# Editing a minibinder against a Bacillota glyoxalase-family enzyme

The target is a catechol 2,3-dioxygenase-like lactoylglutathione lyase family enzyme from Bacillota.

Target sequence: MIEGLSHITFTVRNTDKTAELFKRMFNAKEVYYNGEKKHSLFEERFFIIGGQCMTIIQDRNTINRTYHHIAFKISNSDVESYLEKIEDLNLELKQYIERIVDKKHSIYFYDYDNNLFELHTETLEEKLASYRV

Starting binder: DDFHISDVNFFIYDFLKDLASYDGGQLVDIEASDEAPDILKLTLDTGKIVYVEATKKGNRVKLEVIKV

All structures and binding effects here come from computation rather than measurement.

## Mutant 1: D14E

Q: Could D14E give the binder a tighter hold on the target?

A: No, the predicted hold stays similar. Asp14, in the binder's first helix, only grazes target Tyr67, and the longer glutamate finds no lasting partner. Binder Tyr22 also loses its hydrogen bond to target Arg99, at little apparent cost. The starting design remains the running best.

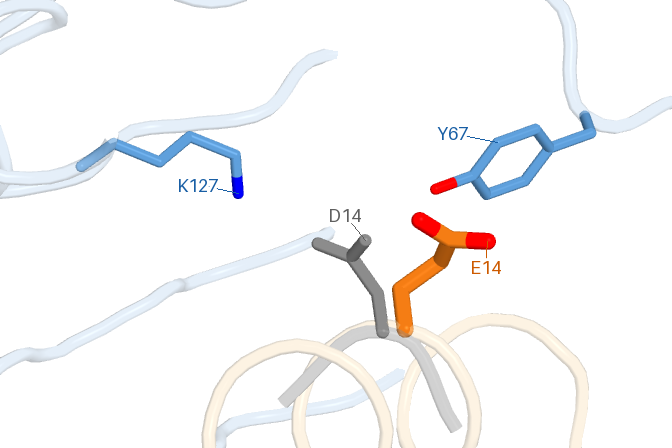
D14E, with the old side chain in gray, the new one in orange, and target Tyr67 and Lys127 in blue. In every panel, a dashed line is a polar contact in that particular model; the text goes by what most predictions agree on, which may be fewer bonds.

## Mutant 2: F15D

Q: True or false: F15D would boost the binder's affinity.

A: True, predicted affinity goes up. On the binder's helix, Phe15 lies against target Ile97, Arg99 and Ser106. Aspartate gives up Ser106 but adds a salt bridge to Arg99, while binder Arg60 gains one to target Glu98. The benefit may come from charge pairing, from shedding a bulky ring, or both. F15D is carried forward.

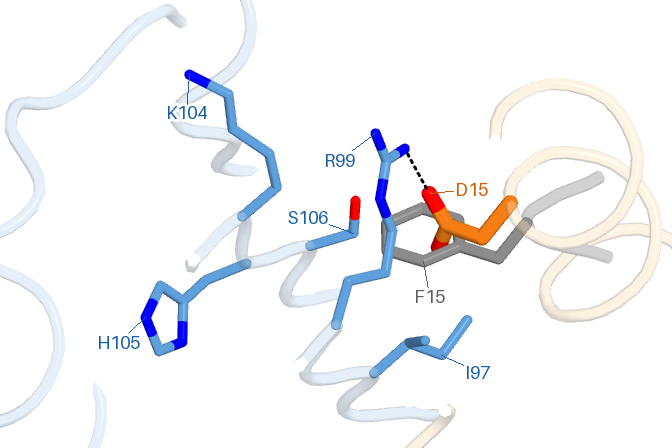
F15D beside target Ile97, Arg99 and Ser106.

## Mutant 3: I12H and V61R

Q: In your view, do I12H and V61R make the binder stick better?

A: No, predicted binding is far worse. Binder Ile12 normally rests on target Gln95 and Ile97, while Val61, in the binder's fourth strand, pairs its backbone with target Tyr96 and Glu98. The mutant cannot be placed reliably on the target, so its contacts are unknown. Larger, polar side chains may disrupt this region, but neither edit can be blamed alone. Both are dropped.

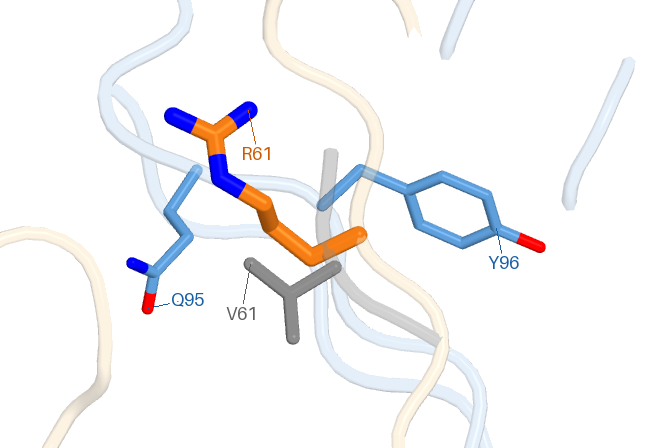
V61R near target Gln95 and Tyr96.

## Mutant 4: F10P

Q: Could F10P tighten the binder's hold?

A: No, the modelled hold is much the same. Proline touches target Tyr67, as binder Phe10 does. This position begins the helix, where proline is often tolerated, which may explain why it costs so little. The running best keeps Phe10.

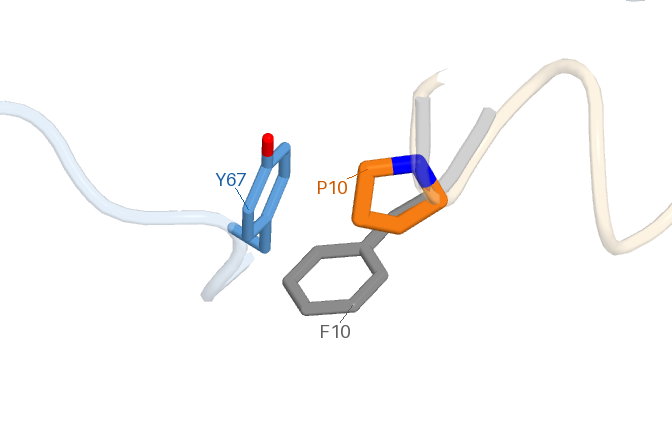
F10P next to target Tyr67.

## Mutant 5: L19I and S21A

Q: True or false: L19I with S21A would raise affinity.

A: True, computed affinity rises. Both helix positions keep their target partners, Arg99 for residue 19 and Tyr131 for residue 21, and binder Tyr22 now leans on target Asp102. Alanine favors a helix more than serine does, and isoleucine may fit differently against the arginine, but their contributions cannot be separated. Both edits join the running best.

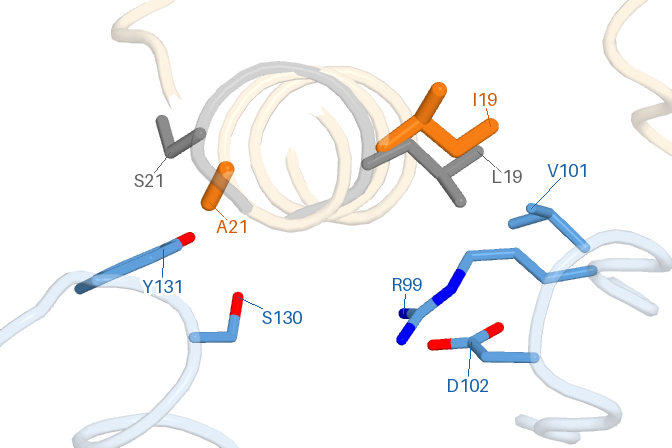
L19I and S21A with target Arg99, Val101, Asp102, Ser130 and Tyr131.

## Mutant 6: K62R

Q: What is your view: does K62R help the binder stick?

A: No, predicted binding stays roughly where it was. On the binder's strand, lysine and arginine both lie against target Ile100. Each is long and positively charged, and arginine finds no extra partner. Lys62 stays.

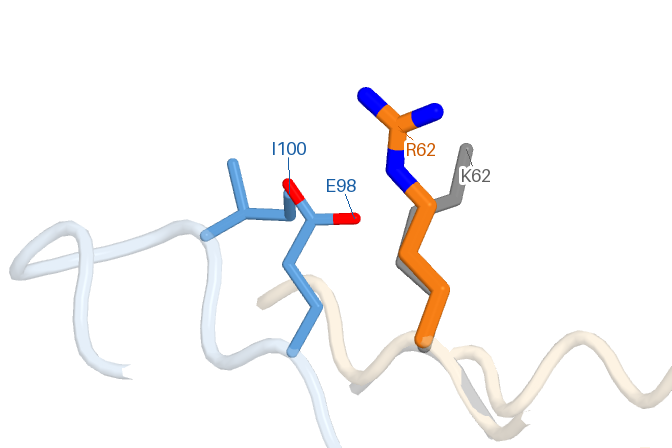
K62R alongside target Glu98 and Ile100.

## Mutant 7: D23Y

Q: Could D23Y give the binder a firmer grip?

A: Yes, a firmer grip is predicted. Asp23, on the binder's helix, has no stable contact with the target, whereas tyrosine reaches Val101 in a target loop. Covering that nonpolar side chain with a ring plausibly explains the gain, even though binder Asp15 loses its packing against target Arg99. D23Y is carried forward.

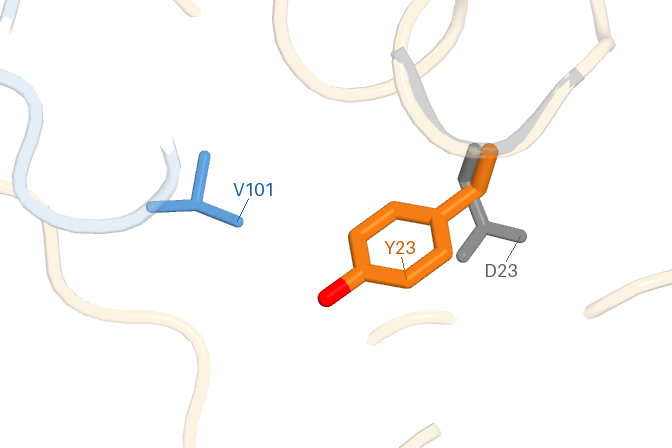
D23Y and target Val101.

## Mutant 8: Y22M

Q: True or false: Y22M would boost affinity for the target.

A: False; computed affinity stays level. Methionine sits against target Val101 and Asp102 just as binder Tyr22 does, suggesting that this helix position needs neither the ring nor its hydroxyl. The running best is unchanged.

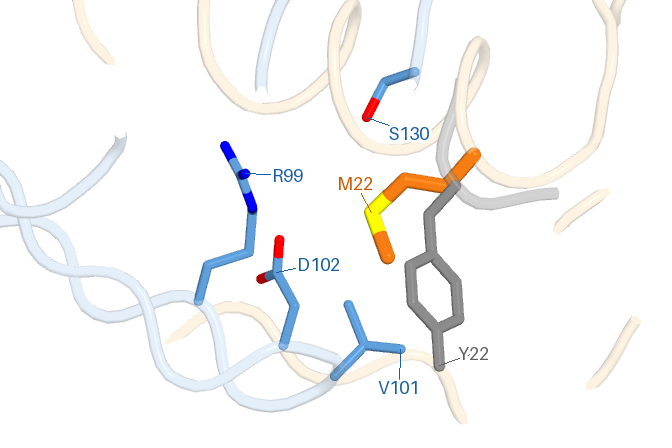
Y22M among target Arg99, Val101, Asp102 and Ser130.

## Mutant 9: Y22L and K62N

Q: I would value your opinion: do Y22L and K62N improve binding?

A: No, modelled binding hardly moves. Binder Leu22 keeps target Asp102 but loses Val101, and binder Asn62 keeps target Ile100 but loses Glu98. Meanwhile, binder Asp15 and Val65 pick up packing on target Arg99 and Val101, respectively. Gains and losses may cancel, and neither edit is kept.

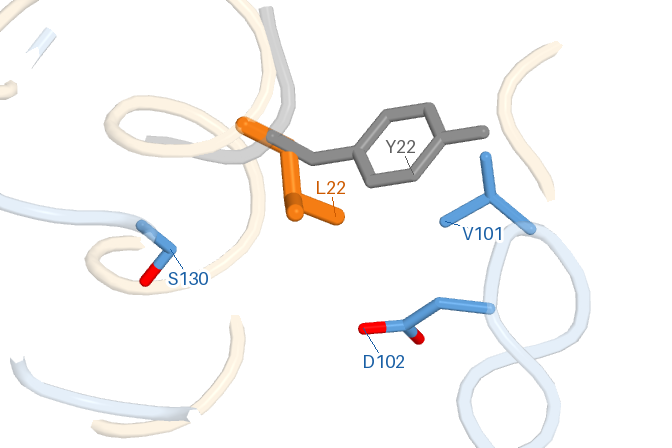
Y22L with target Val101, Asp102 and Ser130.

## Mutant 10: D15A

Q: Could D15A give the binder a tighter hold?

A: Yes, the predicted hold is far tighter. Alanine gives up the salt bridge to target Arg99, yet nestles against both that residue and Ile97. Binder Val65 gains contact with target Val101, while binder Ile12 loses target Ile97. With aspartate outranking phenylalanine and alanine outranking both, small size seems to matter more here than charge pairing. Alanine's preference for helices may help too. D15A enters the running best.

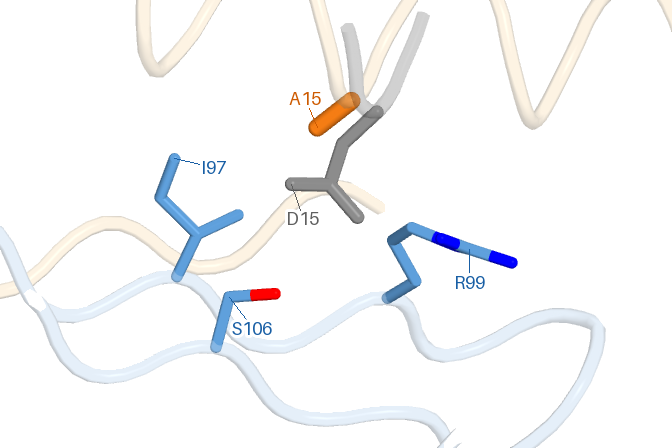
D15A facing target Ile97, Arg99 and Ser106.

## Mutant 11: F10P

Q: True or false: with binder Ala15 in place, F10P would increase affinity.

A: False; predicted affinity again stays level. Proline preserves the contact with target Tyr67, and binder Ile12 regains target Ile97 without evident benefit. The ring at binder position 10 looks dispensable, but the edit is not adopted.

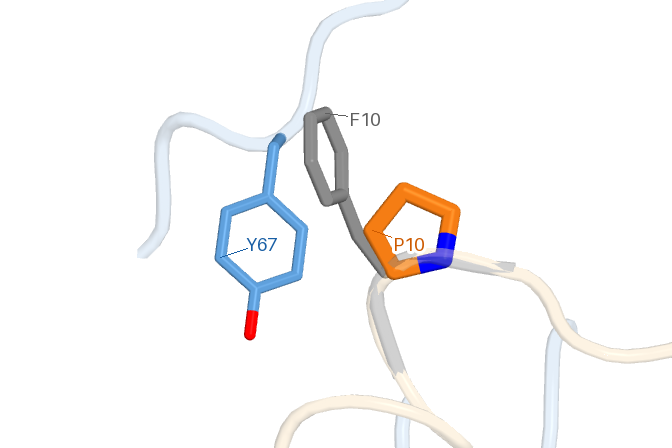
F10P beside target Tyr67.

## Mutant 12: I12T

Q: Would you say I12T makes the binder stick better?

A: No, it makes computed binding worse. Binder Ile12 rests against Gln95 on the target's strand, while threonine merely brushes target Ile97. A smaller, more polar side chain probably covers this surface less well. Ile12 stays.

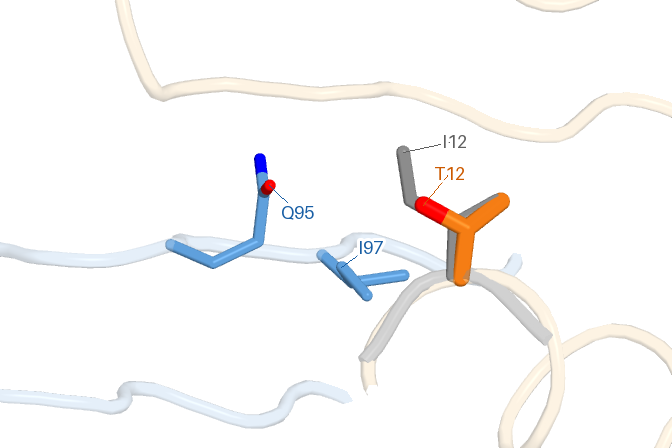
I12T near target Gln95 and Ile97.

## Mutant 13: A21L

Q: Could A21L strengthen the binder's hold?

A: No, the model gives a looser hold. Binder Ala21 fits against Ser130 and Tyr131 on a target helix. Leucine lies against target Lys127 instead, with a hydrogen bond from its backbone to Ser130, and binder Asp18 loses its hydrogen bond to target Tyr131. The extra bulk seems to shift how the helices meet, and Ala21 is retained.

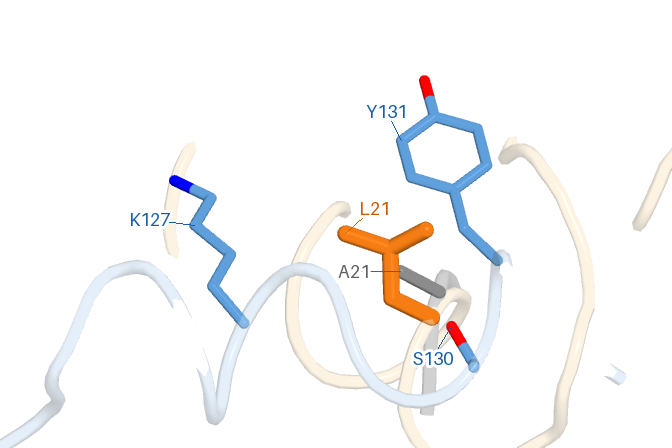
A21L with target Lys127, Ser130 and Tyr131.

## Mutant 14: I19Y

Q: True or false: I19Y would boost the binder's affinity.

A: False; predicted affinity goes down. Tyrosine keeps isoleucine's contact with target Arg99, adds Val101, and hydrogen-bonds to the target backbone at Ile100 and Val101. However, binder Tyr22 and Tyr23 both lose Val101. Binder Lys17 gains a hydrogen bond to target Tyr131 but approaches the like-charged target Lys127. The large ring may win its contacts at its neighbors' expense. Ile19 stays.

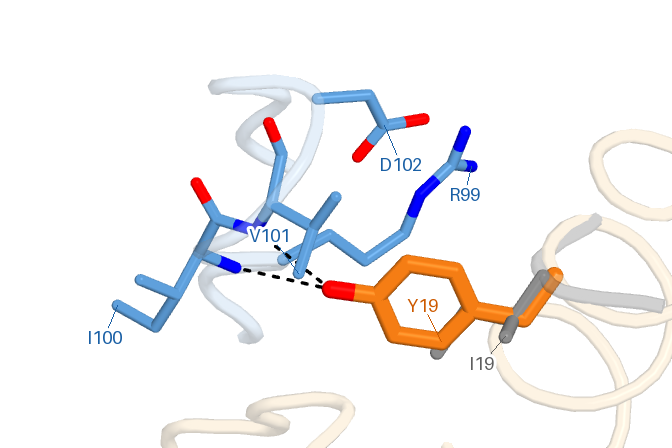
I19Y beside target Arg99, Ile100, Val101 and Asp102.

## Mutant 15: Y23P

Q: What do you think: does Y23P improve binding?

A: No, modelled binding becomes far worse. Proline loses the tyrosine's contact with target Val101 and, this far along the binder's helix, probably distorts the backbone too. Binder Ile12 gains target Ile97 and binder Asp14 forms a salt bridge with target Lys127, but these do not make up the loss. The edit is discarded.

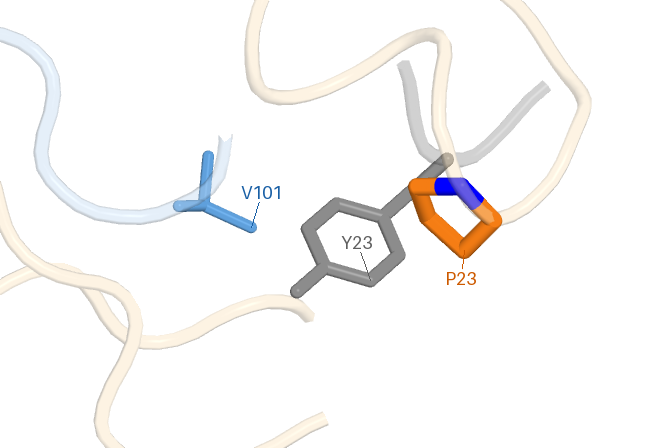
Y23P and target Val101.

## Mutant 16: N9T and K62F

Q: Could N9T and K62F together tighten the hold?

A: No, a looser hold is predicted. In the loop before the binder's helix, threonine loses Asn9's hydrogen bond to target Gln95. Binder Phe62 trades target Ile100 for Tyr96 and Glu98, and binder Tyr23 slips off target Val101. Either edit could be responsible, and neither is kept.

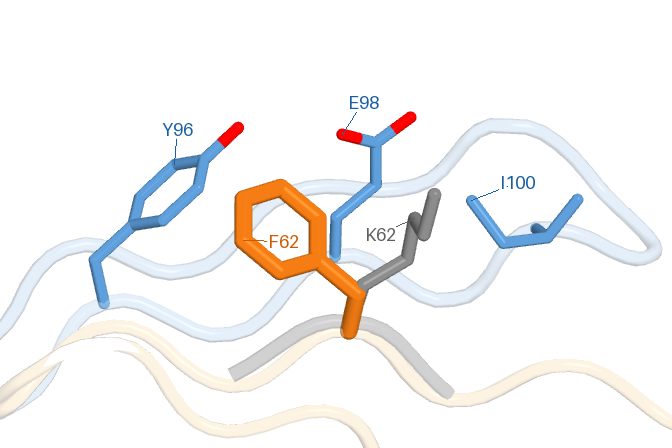
K62F with target Tyr96, Glu98 and Ile100.

## Mutant 17: F10S and I12V

Q: True or false: F10S with I12V would raise affinity.

A: False; expected affinity stays level. Binder Ser10 still meets target Tyr67, while binder Val12 only skims target Gln95 and Ile97, in place of isoleucine's firmer contact with Gln95. Valine resembles threonine in shape, so its tolerance hints that nonpolar character matters here, although the paired edit clouds the comparison. The running best stands.

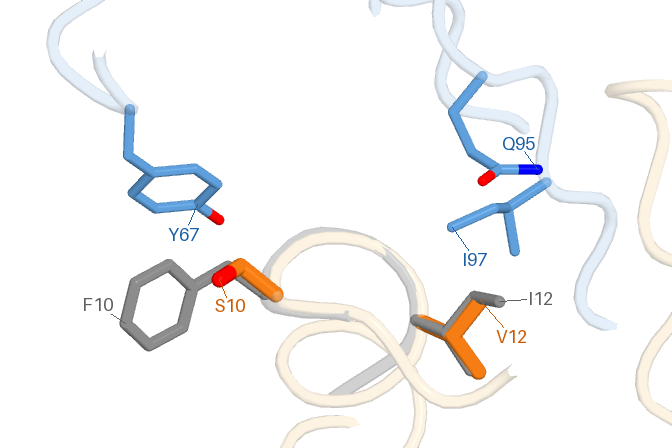
F10S and I12V near target Tyr67, Gln95 and Ile97.

## The overall best design

Mutant 10 ranks highest, with predicted binding far better than the start and a confidently modelled interface. Relative to the starting binder, it carries F15A, L19I, S21A and D23Y.

Final binder: DDFHISDVNFFIYDALKDIAAYYGGQLVDIEASDEAPDILKLTLDTGKIVYVEATKKGNRVKLEVIKV

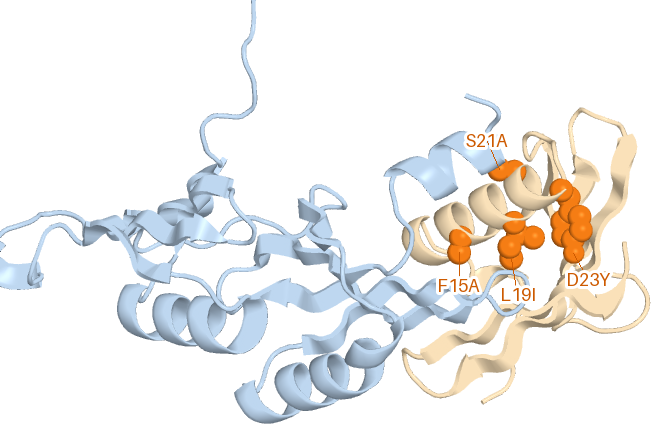
The final complex, with the target in pale blue, the binder in pale orange, and side chains that differ from the start as orange spheres.

## What this target wants from a binder

The predictions favor a helix and a strand that together grip the target from Lys94 to Asp102. Binder Asn59, Val61 and Leu63 pair with the target backbone at Tyr96, Glu98 and Ile100. Binder Phe11 sits among target Tyr67, Lys94, Gln95, Tyr108 and Leu116, and binder Asp18 forms salt bridges with target Arg99 and Lys127. Phe11 and Asp18 are never edited, so the case for a ring and an acid there rests on contacts alone.

Along the binder's helix, the clearest preference is for a small side chain, alanine, at position 15, facing target Ile97 and Arg99. The predictions also favor a nonpolar residue at 12, isoleucine at 19 together with alanine at 21, and tyrosine at 23 to cover target Val101. Binder positions 10, 14 and 22 tolerate the alternatives tried, and 62 accepts arginine or asparagine.

In the binder, the predictions disfavor bulk at 15 or 21, tyrosine at 19, threonine at 12 and proline at 23, along with the pairs I12H with V61R and N9T with K62F. Against this target, a close fit that preserves neighboring contacts appears to count for more than an extra salt bridge or hydrogen bond.